# Reading an antibody interface on a Rieske protein

A tryptophan, the largest of the amino acids, sits in a loop at the heart of this binding site. It belongs to a Rieske (2Fe-2S) protein from a Planctomycetota bacterium, and the binder facing it is an antibody Fv. All structures and outcomes here come from computer prediction, and none has been measured.

Target sequence: MPLVRLCSIEEAPAPGKGAHFDVGDGPGIALFNVNGEFRAVEDNCPHMHAPLHDAICARGVITCLWHGWQFDLKTGVSLMSDRIRVKIYDVRLEGNAVFVDVPVSV

Starting design: VH: QVQLVQSGAEVKKPGSSVKVSCKASGYTFSSYNHHWVRQAPGQGLEWMGVILPKLGIADYNQRFKGRVTITADESTSTAYMELSSLRSEDTAVYYCARLDPELLTLAYWGQGTLVTVSS VL: DIVMTQTPLSLSVTPGQPASISCRSSRSVRHSKGINLLHWYLQKPGQSPQLLIYKASNRLIGVPDRFSGSGSGTDFTLKISRVEAEDVGVYYCSQIFSLPFTFGQGTKLEIK

This is the structural model for those sequences.
């Protein structure tokens, strides 16, 4: 599974904040800081395909700025419907950098 | 028809507060996020913050940290912006705007509220 | 913050002549699938901003076809093929890719 470097720890979002990172040709990754723990999701709200990197983040839940859909950052599951998910990625801290594990898709 | 009607112009002294209202009609208020943007005389536009009325959660431009409070009253379909500790530099027209999620932009704007801060 | 830079800041145009306004962003405002979260507004004297072009190139219904937008990523252009008297005002580009939402400095269009 390829690890993709997003940023240094100093460049990472502050607690309670998110940031966008380009990965390939897709919508990229939204990286959130939840009380010093990093969580990563695809930067694309499944509802209307809005960016998620500026979603309001509280208690491990993000709220999309466009229609207010909410997602649990640990599971990616919507609080509005258990049938709706955002893609999540495993985050790894190595040295001074934040990595995500991006599965190779066919 | 989507409409955003704002409260009238205000004249304020430095150090006081102002609260501007933005009454929405023609749509379900709580289903949309409402933004505030200001424009000082002869200057450009500056985004101030957003309210998500369904959850009562707001987020703000860091430049206004601690001075701006954005709230909503769902029962009256009205958003509010309060700016405290006013300075002469806060003299501006304050706009509310609703985001259109299909156009992915601030498509609907109120008429603006002039706030003048002078001694 | 994403900085939006407009050029020129002022235009004085003879009626019937074309006008062109450039907008550059400090970072890409392109979302997935080629959607650019870049918009153009006109603020006529004494009025609130009104949307002209959304997603870089889409003309809002009711906006005359003499207005067109183009560009992608970080470089965008608004063109007016034949300027008319009612086109007077300040033109702003804006991005809503990231908070805070930011606007260009504005381009004031005047009739000569």
């Amino acid at each position: 599974m390829p690890l993709v470097r997003l940023c240094s720890i100093e460049e990472a979002p502050a607690p309670g904040k998110g940031a966008h990172f380009d990965v390939g040709d897709g919508p990229g990754i939204a990286l959130f800081n939840v009380n010093g723990e990093f969580r990563a999701v695809e930067d694309n709200c499944p509802h209307m395909h809005a960016p998620l990197h500026d979603a309001i983040c509280a208690r491990g839940v993000i709220t999309c700025l466009w229609h207010g859909w909410q997602f649990d950052l640990k599971t990616g599951v919507s609080l509005m419907s258990d049938r709706i998910r955002v893609k999540i990625y495993d985050v790894r801290l190595e040295g001074n950098a934040v990595f995500v594990d991006v599965p190779v898709s066919v | 028809q989507v409409q955003l009607v704002q409260s009238g112009a205000e004249v304020k002294k430095p150090g006081s507060s102002v609260k501007v209202s933005c009454k929405a009609s023609g749509y379900t208020f709580s289903s949309y996020n409402h933004h505030w943007v200001r424009q000082a005389p002869g200057q450009g536009l500056e985004w101030m913050g957003v309210i998500l009325p369904k959850l009562g959660i707001a987020d703000y431009n860091q430049r206004f940290k601690g001075r701006v409070t954005i709230t909503a009253d769902e029962s009256t379909s009205t958003a509010y912006m309060e700016l405290s500790s006013l300075r002469s530099e806060d003299t501006a027209v304050y706009y509310c705007a609703r985001l259109d999620p299909e156009l992915l932009t601030l498509a609907y704007w109120g008429q603006g509220t002039l706030v003048t801060v002078s001694s | 913050d994403i900085v939006m830079t407009q050029t020129p800041l002022s235009l004085s145009v003879t009626p019937g002549q074309p006008a062109s306004i450039s907008c550059r962003s400090s970072r890409s405002v392109r979302h997935s699938k080629g959607i650019n979260l870049l918009h153009w507004y006109l603020q006529k004297p004494g009025q609130s901003p009104q949307l002209l072009i959304y997603k870089a190139s889409n003309r809002l219904i009711g906006v005359p076809d003499r207005f067109s937008g183009s560009g992608s990523g970080t470089d965008f252009t608004l063109k007016i093929s034949r300027v008319e008297a009612e086109d007077v005002g300040v033109y702003y580009c804006s991005q809503i890719f990231s908070l805070p939402f930011t606007f260009g400095q504005g381009t004031k269009l005047e009739i000569k």

Numbering runs sequentially along each chain, with no antibody scheme applied. Binder residues are marked VH or VL, and unmarked residues belong to the target.

The tryptophan is W66. In the starting model, VH L99, VH L104 and VL I96 pack against it, while VH N33 and VH P101 meet its neighbours L65 and H67. CDR-H2 covers the strand residues I56, T63 and Q70, and the VL loops reach P27, P51, H53 and D54. Each variant is made from the template, meaning the best design so far, and compared with it.

## The VL loops and their VH partners

The first variant combines VH I57->L, VL F97->M and VL L99->M. It is predicted to bind less tightly than the template. In the template, VH I57 rests on I56, VL F97 on H20 and H53, and VL L99 on D54 and L65. Flexible methionines may fill these places less snugly, but the variant has no reliable pose in which to check.

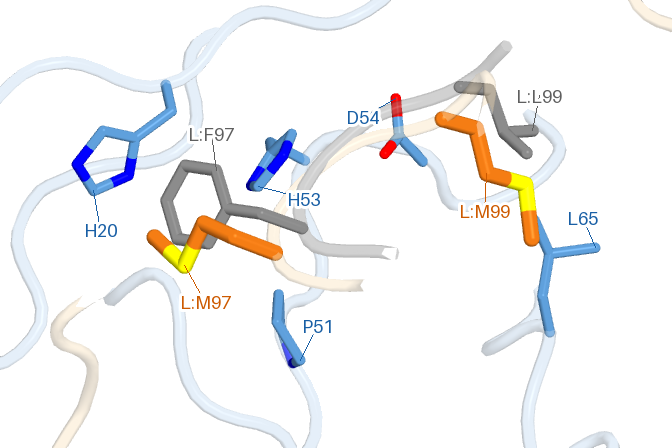
VL F97->M and VL L99->M near H20, H53, D54 and L65, with old side chains gray, new ones orange and target residues blue. Here and below, any dashes link polar atoms that lie close in one sampled model; the text follows the consensus of the predictions, so the two can differ.

For VH L52->I, VL H31->Y and VL S98->G together, the prediction flags a large loss of affinity. The original VH L52 lies against I56 and T63, VL H31 hydrogen-bonds to the H49 backbone, and VL S98 hydrogen-bonds to H53. Glycine has no side chain to offer H53, but the complex is too uncertain to single out any change.

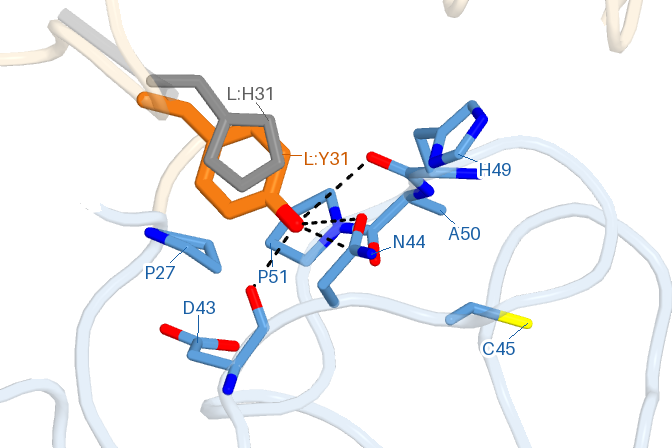
VL H31->Y beside P27, N44, H49 and P51.

Combining VH N33->L, VL S32->W and VL F97->L leaves a much weaker predicted binder. Leucine cannot reproduce the side-chain hydrogen bond from VH N33 to the L65 backbone. Tryptophan adds considerable bulk where VL S32 touches P27, and the ring at VL 97 is gone. Any of these could matter, and no dependable pose distinguishes them. The starting design remains the template.

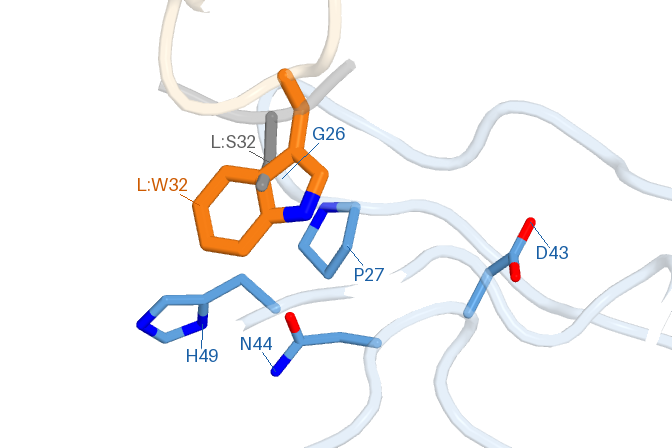
VL S32->W beside G26, P27, N44 and H49.

## The L65 to H67 loop

VH P101->L likely leaves predicted complex formation unaffected. This CDR-H3 proline touches H67, and the longer leucine reaches W66 as well. Elsewhere, VH L52 loses T63 and VH D59 loses its salt bridge to K17, which may offset the added packing. The template keeps proline.

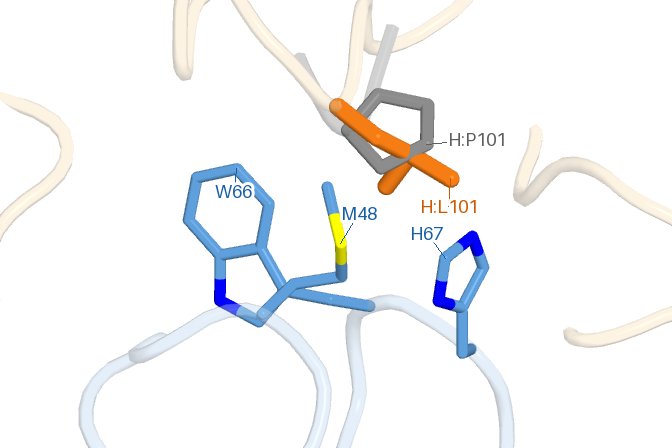
VH P101->L beside M48, W66 and H67.

Consider VH N33->T, in CDR-H1. Relative to the template, predicted affinity is raised. Threonine keeps the hydrogen bond to the L65 backbone and also packs against that residue, plausibly because it carries a methyl group beside its hydroxyl. VL R27 gains a salt bridge to D22, while VH L52 leaves I56 and T63, so the effect may extend beyond one position. This variant becomes the template.

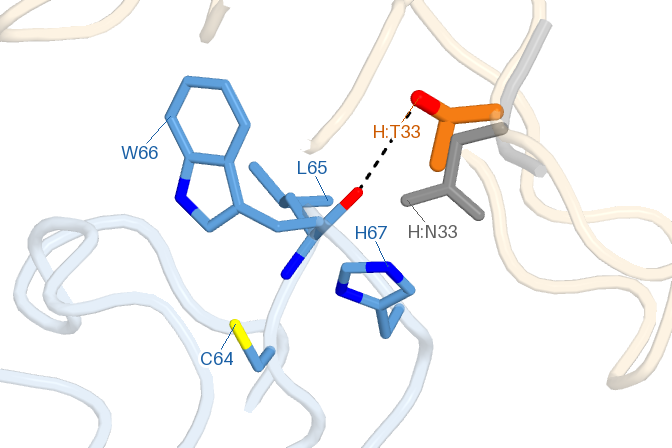
VH N33->T beside C64, L65, W66 and H67.

## VL contacts at P51 and D54

With VL H31->T, the modelled interaction is severely undermined. In the template, this CDR-L1 histidine hydrogen-bonds to the backbones of D43 and H49 and lies against A50 and P51. Threonine is probably too short to span those partners, although the variant yields no trustworthy structure to confirm it.

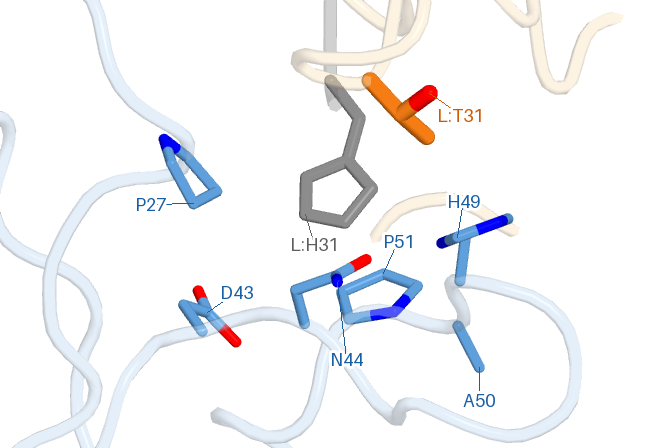
VL H31->T beside D43, H49, A50 and P51.

Taken alone, the VL L99->V variant is expected to bind about as tightly as the template. Valine loses the contact with L65 but keeps both the packing on D54 and the hydrogen bond to it. That bond uses the binder's backbone, which may explain why a shorter side chain is tolerated. Leucine stays.

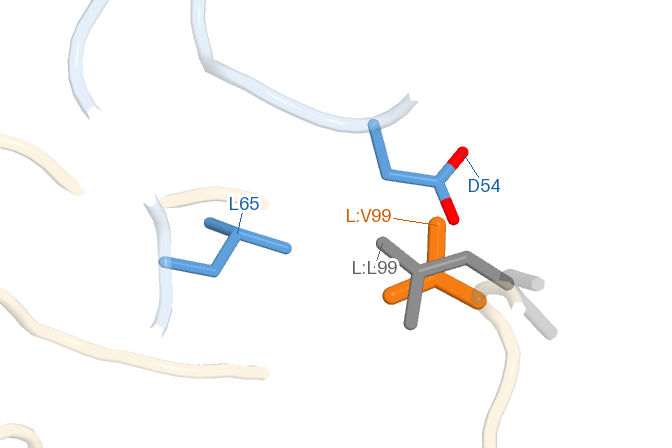
VL L99->V beside D54 and L65.

## The M48 to P51 loop

For VH L104->K, in CDR-H3, the prediction flags a large affinity gain. Leucine packs on W66. Lysine preserves that contact and adds a hydrogen bond to the M48 backbone, while VL L37 also comes into contact with W66. Lysine probably suits the position because its hydrocarbon stem can lie along an aromatic ring while its amino group reaches a backbone carbonyl. The change is carried forward.

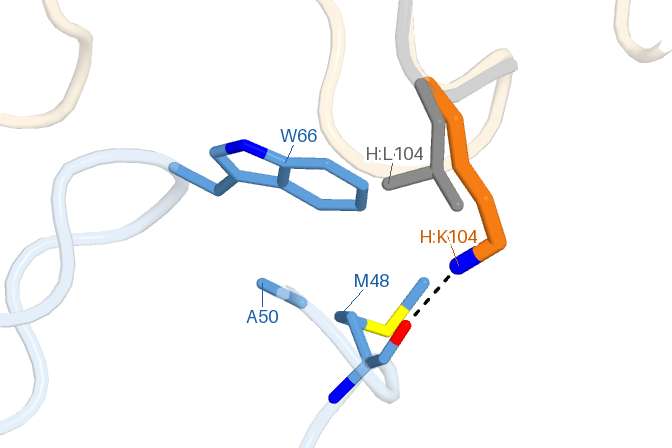
VH L104->K beside M48, A50 and W66.

VL H31->Y, now without companions, leaves a weaker predicted binder. Histidine bonds to the D43 and H49 backbones and packs on N44 and P51. Tyrosine keeps H49 and P51, touches P27 and A50, and hydrogen-bonds to N44, but gives up D43. The VL R27 salt bridge to D22 and a bond from VL S32 to N44 also disappear. A wider set of contacts need not mean a better fit. Since threonine also fares poorly, the position seems to suit histidine's particular size and bonding geometry.

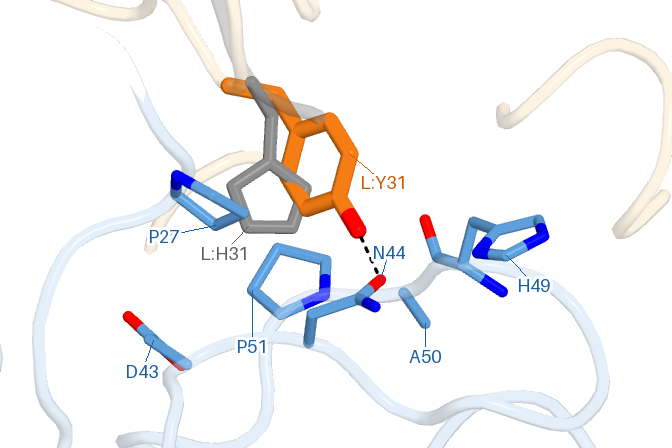
VL H31->Y beside P27, D43, N44, H49 and P51.

## The surfaces around W66 and H53

VH L99->N likely disfavors complex formation, and the predicted penalty is large. Leucine gives W66 a purely nonpolar neighbour. Asparagine still touches W66 and even hydrogen-bonds to its backbone, but VH K104 no longer packs on the tryptophan. The new bond apparently cannot repay the cost of placing a polar amide in this hydrophobic cluster.

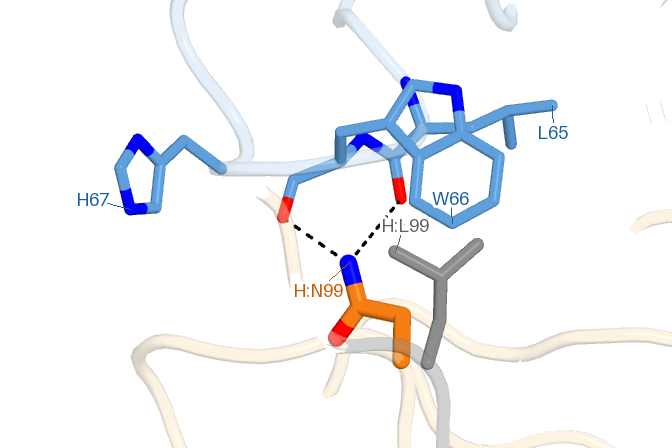
VH L99->N beside L65, W66 and H67.

Consider VH L52->N, VH L99->R and VL F97->H together. Predicted affinity is sharply lowered. All replace hydrophobic side chains with polar or charged ones, at contacts with G68, with W66, and with H20 and H53, respectively. Arginine beside W66 is a reasonable suspect after the asparagine result, but the pose is unresolved and no change is isolated.

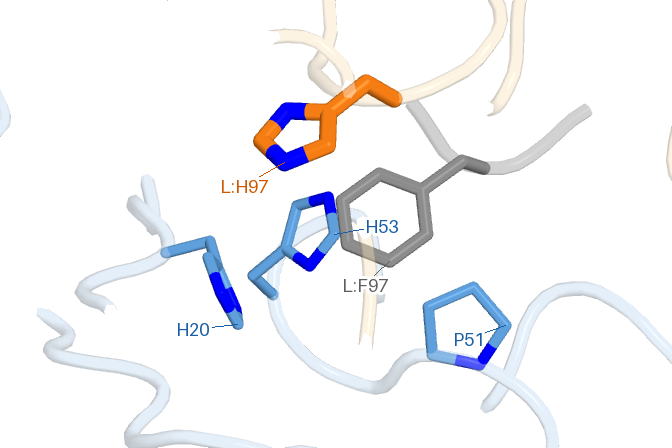
VL F97->H beside H20, P51 and H53.

With VH S30->G, VH P101->L and VL S98->Y, the modelled interaction is reinforced. VH 30 makes no consistent target contact as either residue. VH L101 adds W66 to the proline's contacts with M48 and H67, and VL Y98 trades serine's hydrogen bond to H53 for packing against it. VH T33 shifts from packing on L65 to W66, and VH K104 loses its bond to M48.

Broader packing may explain the gain, but the credit belongs to the set, especially as VH P101->L alone was neutral on the starting design. All three changes enter the template.

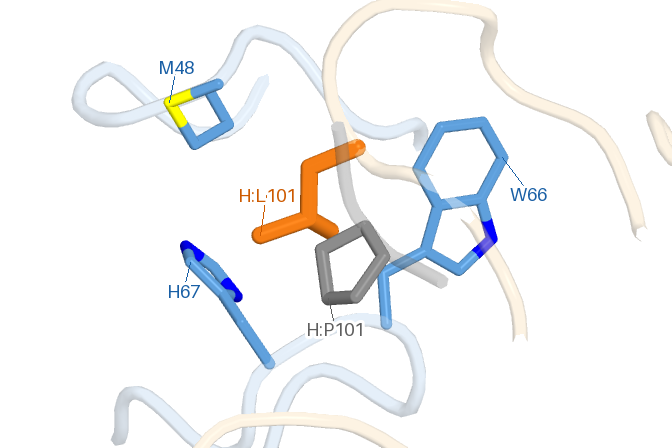
VH P101->L beside M48, W66 and H67.

The variant with VH L101->H, VL S32->F and VL F97->Y is expected to bind less tightly than the template. VH H101 gains a hydrogen bond to the W66 backbone but loses M48. VL F32 reaches beyond P27 to N44 and H49, while VL Y97 keeps P51 and H53 but loses H20. CDR-H2 also gives up packing on L65 and G68. The lost packing may outweigh the additions, though the individual effects cannot be separated.

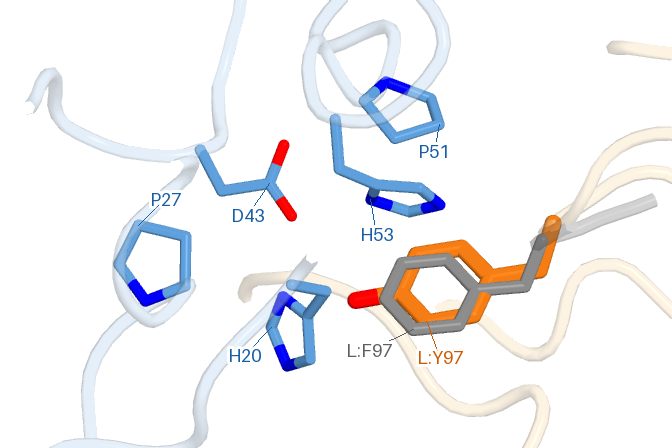
VL F97->Y beside H20, P51 and H53.

## The VH face and the H53 edge

For VH T33->S, the prediction flags no appreciable shift in affinity. Threonine packs on W66 in this template. Serine does too, and it adds hydrogen bonds to the backbones of L65 and W66. These bring no evident benefit, perhaps because they merely replace bonds to water. A small hydroxyl-bearing residue seems sufficient here, and threonine is retained.

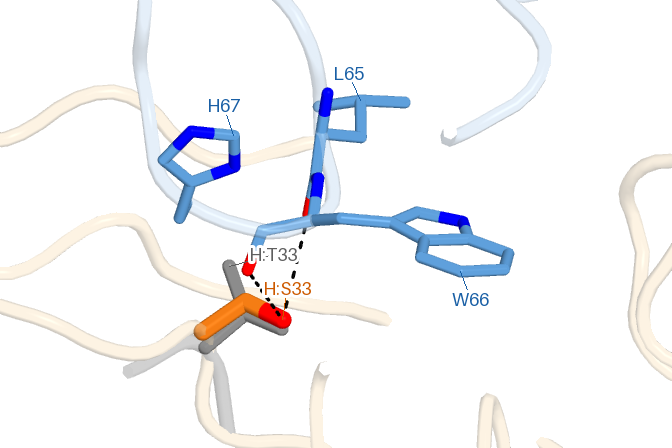
VH T33->S beside L65, W66 and H67.

VH L101->M leaves an equally good predicted binder. Methionine covers M48, W66 and H67 just as leucine does, suggesting that this patch accepts either a branched or an unbranched nonpolar chain. The template is unchanged.

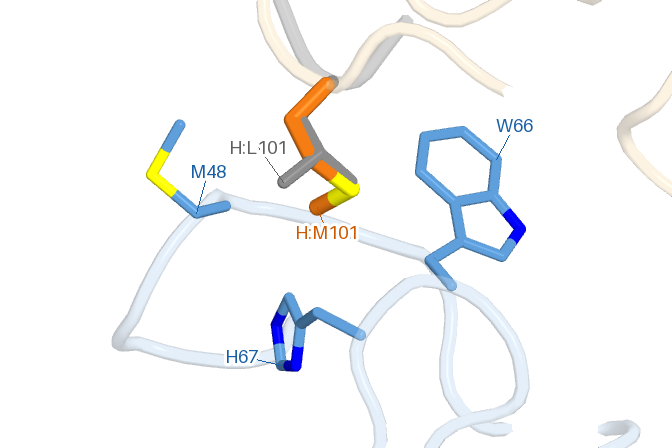
VH L101->M beside M48, W66 and H67.

VH I57->L likely has little effect on predicted complex formation. Isoleucine touches I56, and leucine touches T63 as well, while VH D59 loses L65 and VL S32 loses P27. This CDR-H2 position appears to tolerate either isomer, and isoleucine stays.

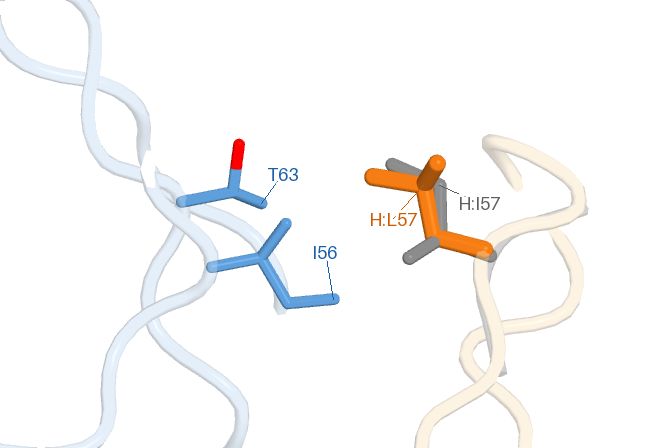
VH I57->L beside I56 and T63.

Consider VL Y98->K. Relative to the template, predicted affinity is lowered. Tyrosine packs against H53, whereas lysine only grazes H53 and D54, forming no salt bridge despite the nearby acid. CDR-H2 contacts with L65 and G68 are lost too. A broad ring probably serves H53 better than a mobile charged chain, though this comparison does not show how much tyrosine adds over the original serine. Tyrosine is kept.

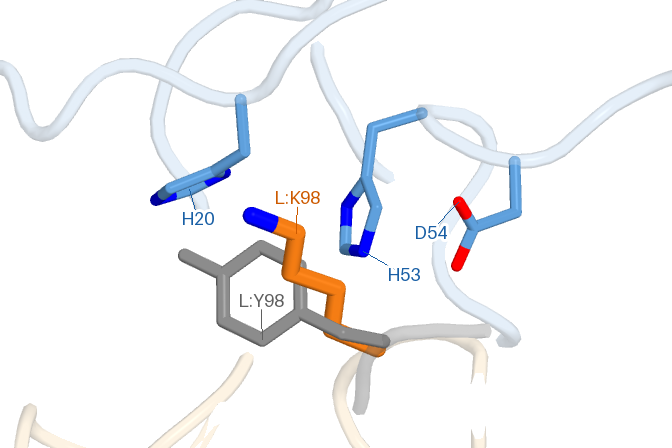
VL Y98->K beside H20, H53 and D54.

## The assembled interface

The best design overall carries VH S30->G, VH N33->T, VH P101->L, VH L104->K and VL S98->Y. It is predicted to bind far better than the starting design, and its interface is modelled with confidence.

Final design: VH: QVQLVQSGAEVKKPGSSVKVSCKASGYTFGSYTHHWVRQAPGQGLEWMGVILPKLGIADYNQRFKGRVTITADESTSTAYMELSSLRSEDTAVYYCARLDLELKTLAYWGQGTLVTVSS VL: DIVMTQTPLSLSVTPGQPASISCRSSRSVRHSKGINLLHWYLQKPGQSPQLLIYKASNRLIGVPDRFSGSGSGTDFTLKISRVEAEDVGVYYCSQIFYLPFTFGQGTKLEIK

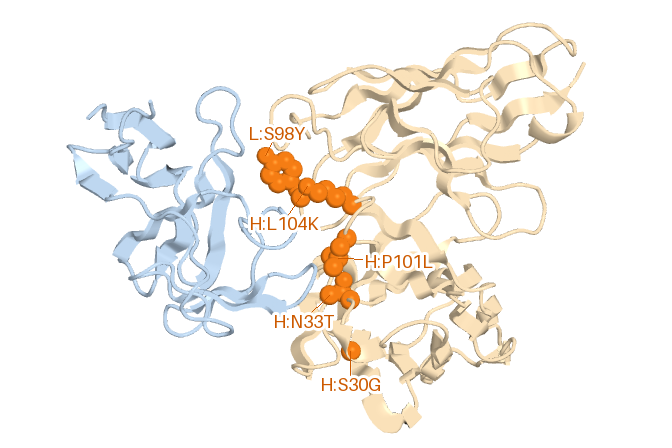
The whole final complex, with the target pale blue, the binder pale orange and side chains that differ from the start as orange spheres.

## What the target asks of a binder

The predictions favor a largely nonpolar enclosure for W66, built from VH T33, VH L99, VH L101, VH K104, VL L37 and VL I96. VH 99 does best as leucine, and VH 101 takes leucine or methionine. VH 33 suits threonine or serine. Lysine at VH 104 gives the largest single-change gain, apparently by combining packing on W66 with a hydrogen bond to the neighbouring loop's backbone, at M48 when introduced and at H49 in the final model.

On the VL side, the predictions favor histidine at VL 31, against P51 and bonded to the D43 backbone, and tyrosine over lysine at VL 98, against H53. VL F97 is prudent to keep, since every variant replacing it fares worse, although each has other changes too. There is more freedom at VL 99, where leucine or valine serves, and at VH 57, which accepts isoleucine or leucine.

The predictions argue against polar replacements for VH L99, against shrinking or enlarging VL H31, and against adding a hydrogen bond at the expense of packing around W66.